# Designing a minibinder against an ArnR1-like winged helix protein

The target was an ArnR1-like winged helix-turn-helix domain-containing protein from a Thermoprotei archaeon.

Target sequence, possibly a single domain: MVSRLDAKDGRILYVLKVLKQHGLVRVRESLIHKIFYYITRDKLSVKFDFYDNVKFSYEIRERLEKLCERGYIRRIFLVARLGGVYIPLYSITEKGLEYLERRERLSKKDARIIEKFISKVAKKKSFRE

Starting binder, 90 residues: GKTRLEVHEDEQIGQRLIQIVAPSGNKVAMPASSEKPSREELLEFLDKVEKFLDELEEAVRRSGRGSESMRRLIEEFREAVREVREWLRQ

Structure prediction before any mutation:
Amino acid sequence: MVSRLDAKDGRILYVLKVLKQHGLVRVRESLIHKIFYYITRDKLSVKFDFYDNVKFSYEIRERLEKLCERGYIRRIFLVARLGGVYIPLYSITEKGLEYLERRERLSKKDARIIEKFISKVAKKKSFRE
Amino acid sequence: GKTRLEVHEDEQIGQRLIQIVAPSGNKVAMPASSEKPSREELLEFLDKVEKFLDELEEAVRRSGRGSESMRRLIEEFREAVREVREWLRQ
Repeated sequence: MVSRLDAKDGRILYVLKVLKQHGLVRVRESLIHKIFYYITRDKLSVKFDFYDNVKFSYEIRERLEKLCERGYIRRIFLVARLGGVYIPLYSITEKGLEYLERRERLSKKDARIIEKFISKVAKKKSFRE
Repeated sequence: GKTRLEVHEDEQIGQRLIQIVAPSGNKVAMPASSEKPSREELLEFLDKVEKFLDELEEAVRRSGRGSESMRRLIEEFREAVREVREWLRQ
């Protein structure tokens, strides 16, 4: 029975929810990696491993794929006007939001860490891109 | 879910977008020039989506790390495009 996401998936969904609350309804994969890179080591109760020089976590990529397959998030390909180059964007679905409301057991500490970090950086154009 | 073809004003980027939405909820979106595109403009959009899908498929092939999930997604979008083309022919 797959009735509950684990703590790492829950934190990914929560990051996307908080980003959406700040007007970032669709975000690049790299922004998700970057947020966790800065908050995971000594702050969150969960840890992701990173390739530090590029702020990339293979585990986060794999979890994003599985969350998409299960319908908790979706991919949006925003194609440039000239076509050709693409960058997938991620958005939390209603299923993801309902999971957070009804089933997620995110600690108050981790929620506050995520909220404070995103609130601090959401206004920075370079971080949003 | 159902395949959809939608045009909306997008608040995050401040642009009008035309998008095809696959049954999974995944989307391909592009800037739209008009609020109510003509049949010809919709067909042109679908051609651009197919071109994008060809490029995405090639990128997945070259990476050597193409996941089965990405291949399934590409096929889902191709089927969605075929479905919308049939709607436009009626």

The site centred on the target strand running from Arg74 to Leu78. The binder's third strand lay alongside it, making backbone hydrogen bonds with target Arg75, Phe77 and Val79. Binder Val28, Phe52, Leu56, Leu73 and Phe77 gathered around the target's own Phe77, while binder Asp10 formed a salt bridge with Arg26 in a target loop.

All structures and binding outcomes here were computed predictions, and none was measured experimentally.

## 1. Lys27Gly + Met30Leu

The predicted verdict on Lys27Gly + Met30Leu was an improved binder, which became the current lead. Both positions lay in the third strand. Gly27 kept the backbone hydrogen bonds to target Arg75 and Phe77, which require no side chain, but gave up lysine's packing against target Ile76. Leu30 only grazed target Val79, where methionine had packed, and binder Ile13 gained contact with target Leu78. These contacts did not readily explain the gain.

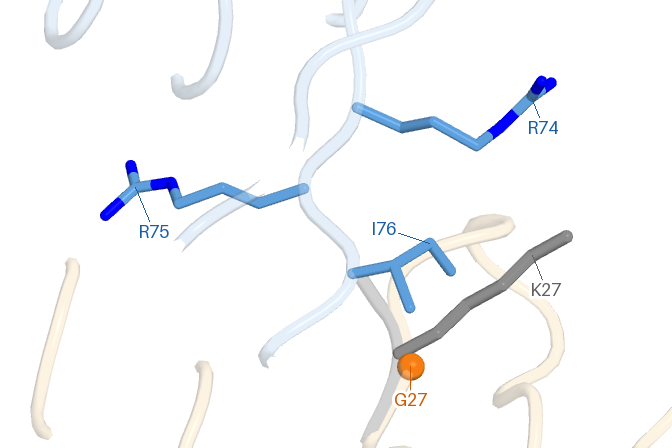
Lys27Gly near target Arg74, Arg75 and Ile76, with the old side chain gray, the new residue orange and the target blue. In every panel, a dashed line is a polar contact in that particular model; some don't hold up in repeat predictions, and the text doesn't count them.

## 2. Phe52Ala

With Phe52Ala, affinity was predicted to fall sharply. From the first helix, the binder's ring had rested against target Phe77, Val79 and Tyr86. Alanine's methyl group probably could not cover this hydrophobic patch, and the variant could not be placed reliably on the target.

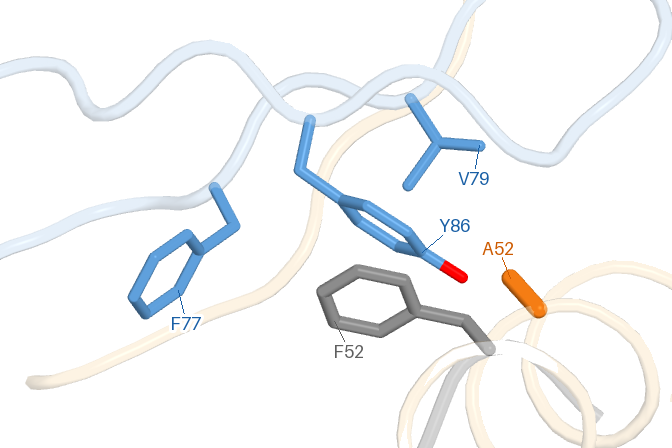
Phe52Ala with target Phe77, Val79 and Tyr86.

## 3. Gly25Gln + Phe77Ile

For Gly25Gln + Phe77Ile, computed affinity was far lower than the current lead's. Binder Gly25 had brushed target Arg74 and Ile76, while binder Phe77, in the second helix, had packed against target Phe77. No dependable binding arrangement emerged. Either crowding along the strand or the loss of an aromatic partner could have been responsible.

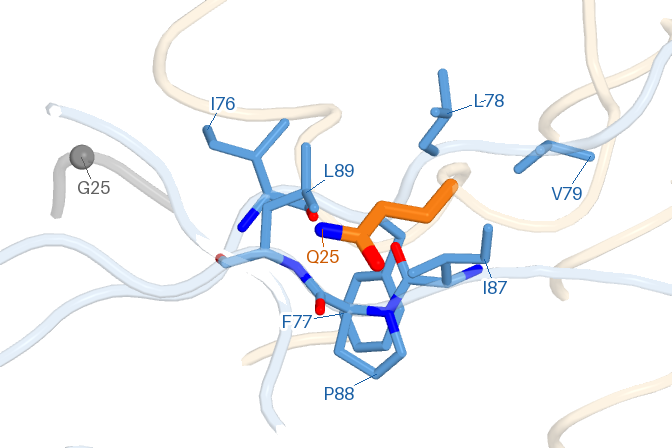
Gly25Gln laid onto the earlier pose, with target Ile76, Phe77, Leu78 and Val79 among the residues drawn.

## 4. His8Trp

Compared with the current lead, His8Trp ranked higher for predicted binding and was carried forward. In the first strand, histidine had scarcely reached target Arg26, whereas tryptophan packed against both target Arg26 and Leu89. Its broad ring suits an arginine's flat face as well as a leucine's hydrocarbon, which plausibly outweighed the lost salt bridge between binder Asp10 and target Arg26.

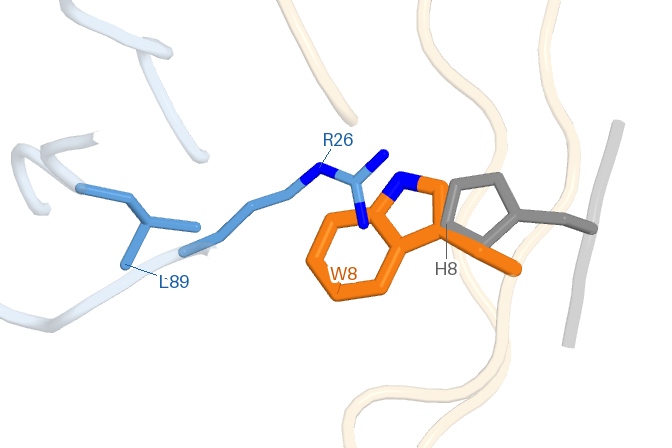
His8Trp with target Arg26 and Leu89.

## 5. Ser24Trp + Asn26Tyr

Carrying Ser24Trp + Asn26Tyr, the binder was expected to be much weaker than the current lead. Its loop residue Ser24 had lightly touched target Arg74, and its Asn26 had hydrogen-bonded to the backbone of target Arg75. The new complex was unresolved, perhaps because two bulky rings could not fit where the strands began to pair.

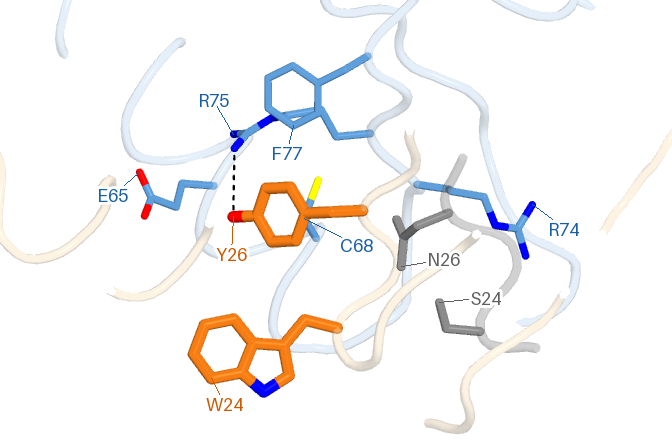
Ser24Trp + Asn26Tyr with target Glu65, Cys68, Arg74, Arg75 and Phe77.

## 6. Gln19Val + Ala22Gly

The prediction for Gln19Val + Ala22Gly was an improved binder, and both second-strand replacements were kept. Val19 lay against target Ile76, as glutamine had, and binder Trp8 now reached that residue too. Position 22 made no lasting target contact before or after. Valine favors strands and suits a hydrophobic neighbor, but this step could not separate the two replacements.

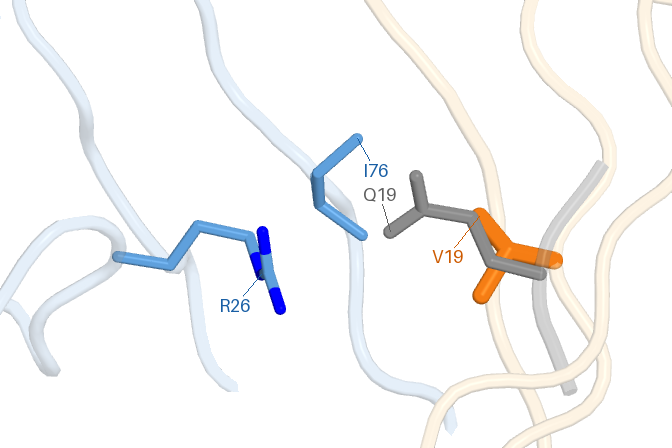
Gln19Val with target Arg26 and Ile76.

## 7. Leu73Tyr

With Leu73Tyr, affinity was expected to decrease. This second-helix position still met target Phe77, but binder Leu56 lost its contact with that ring, and binder Val19 and Ala29 lost packing along the target strand. The larger tyrosine may have shifted the fit at a cost that new contacts, including binder Lys48 and Lys51 against target Leu82, did not repay.

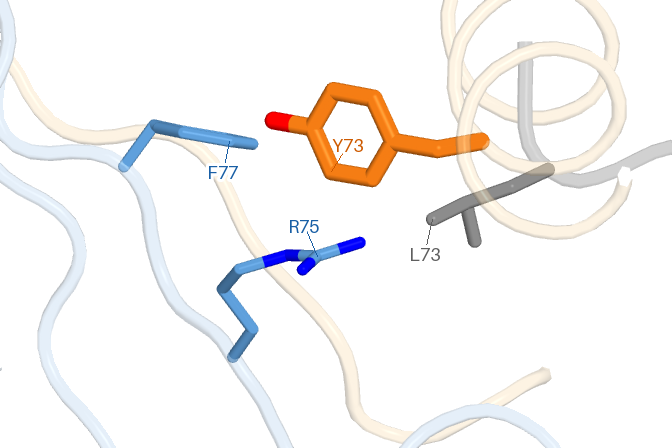
Leu73Tyr with target Arg75 and Phe77.

## 8. Leu73Lys + Phe77His

Modelled affinity for Leu73Lys + Phe77His was far below that of the current lead. Both original side chains had pressed against target Phe77. Lys73 instead brought a positive charge close to target Arg75, and His77 held no steady contact. Charge repulsion and a more polar setting for the target's ring probably both contributed.

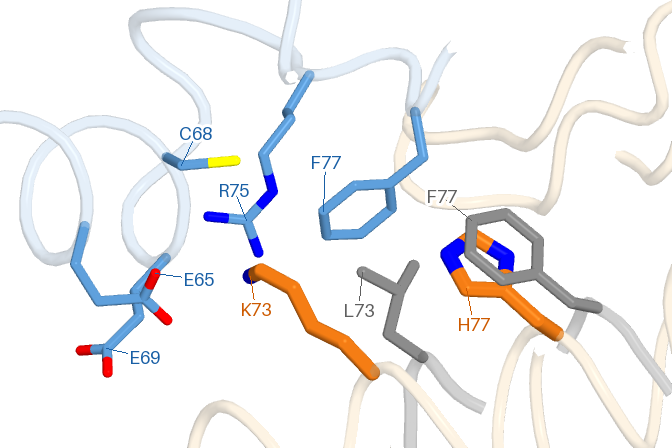
Leu73Lys + Phe77His with target Glu65, Cys68, Glu69, Arg75 and Phe77.

## 9. Gln12Glu + Gly25Gln

Set against the current lead, Gln12Glu + Gly25Gln ranked lower for predicted binding. In a binder loop, Glu12 retained contact with target Leu24 and added a salt bridge to target Arg128. Gln25 hydrogen-bonded to target Arg74, which glycine had only skimmed. These apparently favorable contacts did not explain the decline.

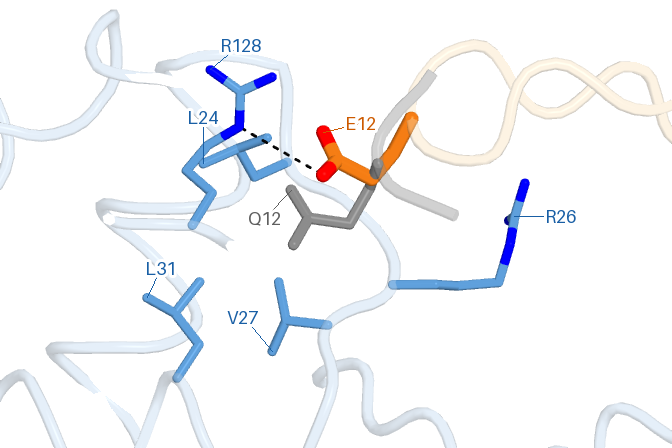
Gln12Glu with target Leu24, Arg26, Val27, Leu31 and Arg128.

## 10. Asp10Tyr

Carrying Asp10Tyr, the design was predicted to bind about as well as the current lead, which stayed in place. In the first strand, aspartate's salt bridge to target Arg26 gave way to a hydrogen bond with that residue's backbone and packing against target Arg26 and Leu89. One kind of interaction seemed to compensate for the other.

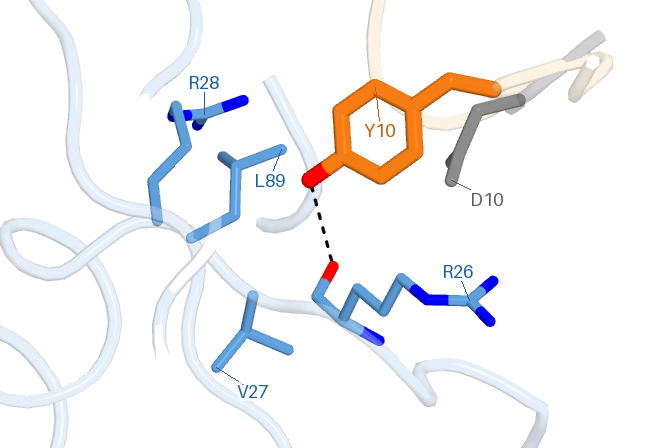
Asp10Tyr with target Arg26, Val27, Arg28 and Leu89.

## 11. Ile13Glu + Ala29Ile

The computed verdict on Ile13Glu + Ala29Ile was a severely impaired binder. Its loop residue Ile13 had touched target Leu89, while its Ala29 had made backbone bonds with target Phe77 and Val79 and packed against target Leu78. The variant had no convincing placement. A charge beside leucine or extra bulk between the paired strands might each account for that.

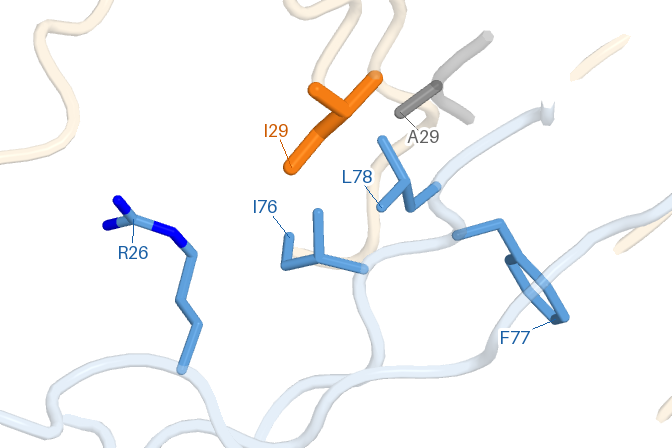
Ala29Ile with target Arg26, Ile76, Phe77 and Leu78.

## 12. Gln12Glu + Val19Glu

With Gln12Glu + Val19Glu, affinity was predicted to increase, and this variant became the current lead. Position 12 left target Leu24 for a salt bridge with target Arg28. Glu19 preserved the packing against target Ile76 and added a salt bridge to target Arg74, since glutamate offers a short hydrocarbon stem as well as a charge. Binder Glu6 also paired with target Arg26, although binder Arg4 came close to the like-charged target Arg74. Better overall charge matching was the likely benefit, with neither replacement tested alone.

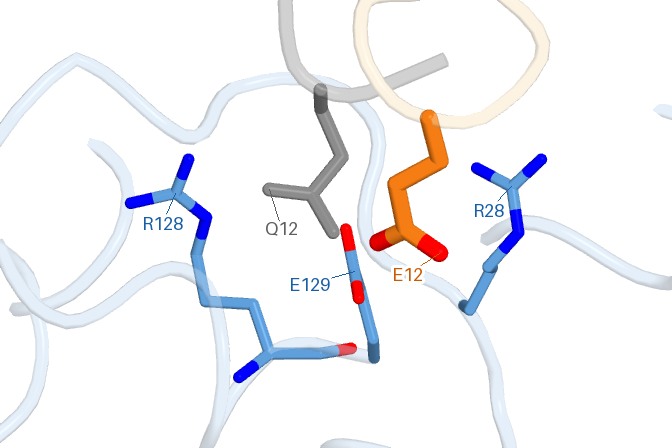
Gln12Glu with target Arg28, Arg128 and Glu129, the old binder laid onto the new pose.

## 13. Val28Ile + Leu30Met

For Val28Ile + Leu30Met, computed affinity was similar to the current lead's, and the pair was not adopted. Ile28 took over valine's contact with target Phe77, and Met30 took over leucine's with target Val79. These conservative third-strand replacements apparently offered much the same hydrophobic surface.

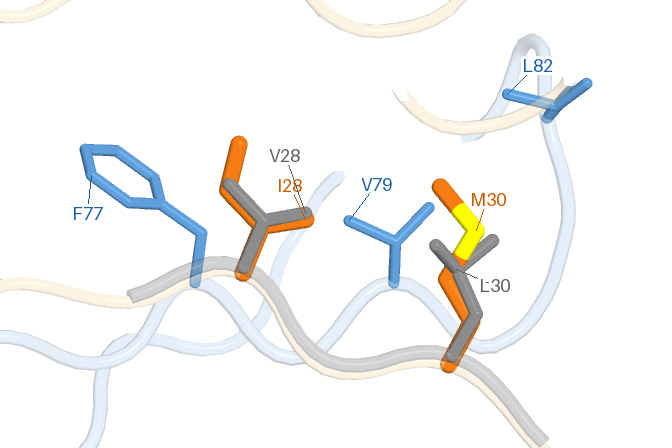
Val28Ile + Leu30Met with target Phe77, Val79 and Leu82.

## 14. Trp8Gln + Gly27Trp

Benchmarked against the current lead, Trp8Gln + Gly27Trp ranked far lower for predicted binding. Binder Trp8 had covered target Arg26 and Leu89, and binder Gly27 had paired with the target strand's backbone. No trustworthy complex remained. Removing a useful ring, crowding the paired strands with a new one, or both could explain the loss.

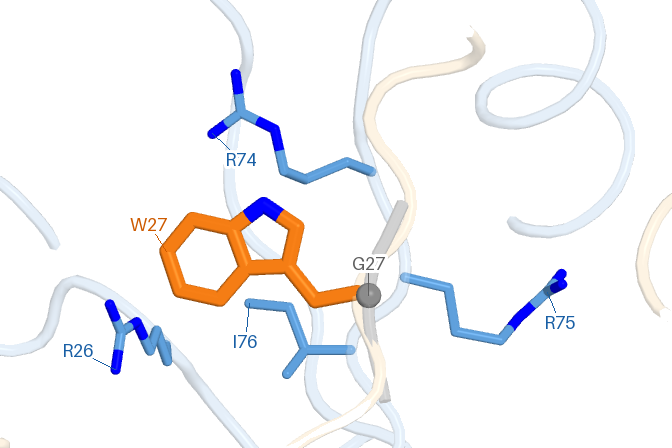
Gly27Trp with target Arg26, Arg74, Arg75 and Ile76.

## 15. Gly25Val

Carrying Gly25Val, the binder was expected to be far weaker than the current lead. Glycine's backbone had hydrogen-bonded to target Arg74, and with valine the binder's position became uncertain. Glycine permits close approaches and backbone angles that other residues resist. A need for either would also fit the declines in both variants containing Gly25Gln.

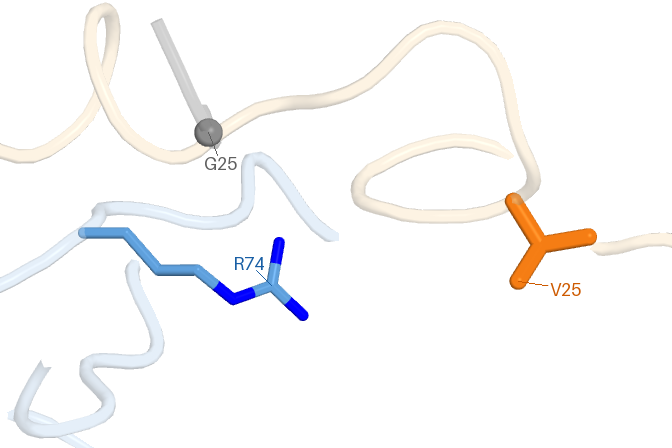
Gly25Val laid onto the earlier pose, with target Arg74.

## 16. Val21Met

The prediction for Val21Met was a greatly impaired binder. Valine, in the second strand, had made only glancing contact with target Arg74, yet the variant could not be docked with confidence. So slight a contact did not explain the loss, though the longer methionine may have disturbed the binder's own packing.

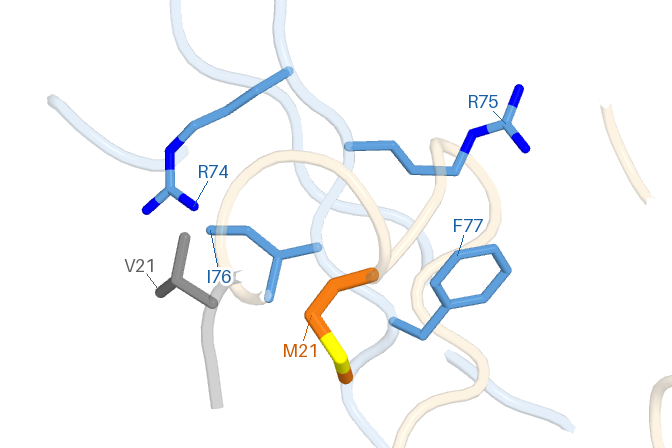
Val21Met laid onto the earlier pose, with target Arg74, Arg75, Ile76 and Phe77.

## 17. Asp10Leu + Val28Ile

With Asp10Leu + Val28Ile, affinity was expected to drop steeply. Binder Asp10 had by now formed a salt bridge with target Arg28, and binder Val28 had rested on target Phe77. The variant gave no reliable complex. Because Val28Ile had been tolerated in step 13, suspicion fell on Leu10, although it was not tested alone. Unlike aspartate or the tyrosine tolerated earlier, its side chain cannot make polar contacts.

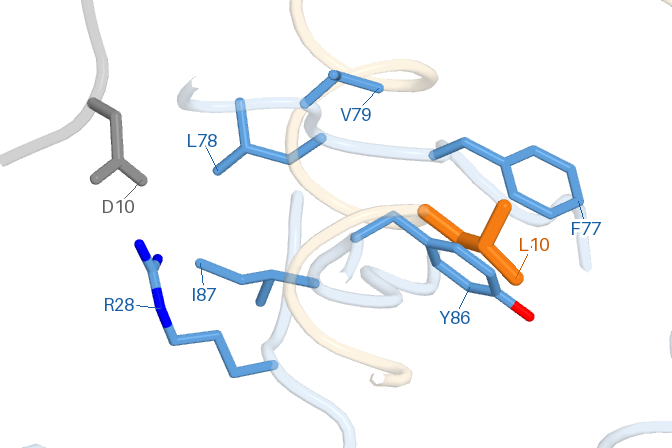
Asp10Leu laid onto the earlier pose, with target Arg28, Phe77, Leu78 and Tyr86 among the residues drawn.

## The final design

The best design came from step 12 and ranked far above the start for predicted binding, with a confidently modelled interface. Relative to the start, it carried His8Trp + Gln12Glu + Gln19Glu + Ala22Gly + Lys27Gly + Met30Leu.

Final sequence: GKTRLEVWEDEEIGQRLIEIVGPSGNGVALPASSEKPSREELLEFLDKVEKFLDELEEAVRRSGRGSESMRRLIEEFREAVREVREWLRQ

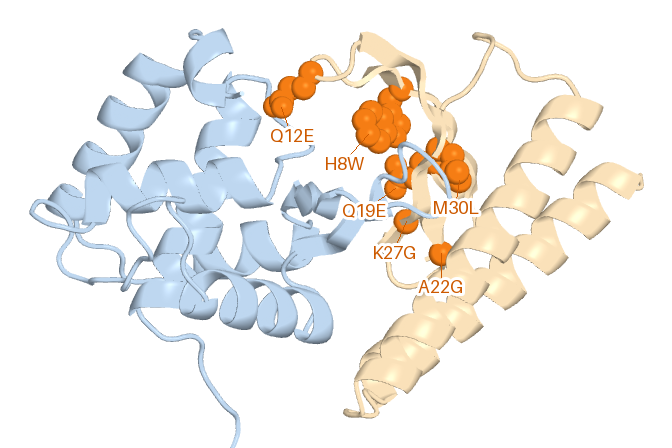
The final complex, with the target pale blue, the binder pale orange and the side chains that differ from the start as orange spheres.

## What this target wants from a binder

The predictions favored a binder strand, positions 25 to 29, hydrogen-bonded along target Arg74 to Val79, with glycine at 25 and small residues at 27 and 29. They also favored a hydrophobic enclosure for target Phe77, built from binder Val28, Phe52, Leu56, Met70, Leu73 and Phe77. The evidence was clearest for a large ring at 52 and for leucine over tyrosine at 73, while positions 28 and 30 tolerated a conservative pair of replacements.

Around this core, the preferred binder placed Trp8 against target Arg26 and Leu89 and met the target's basic residues with acids. Binder Glu6 paired with target Arg26, Asp10 and Glu12 with target Arg28, Glu11 with target Lys125 and Arg128, and Glu19 with target Arg74.

The predictions argued against shrinking binder Phe52, replacing Gly25 or putting methionine at 21. On evidence from paired replacements only, they also disfavored bulky residues at 24, 26, 27 and 29, charge at 13, leucine at 10, and polar or positive side chains at 73 and 77.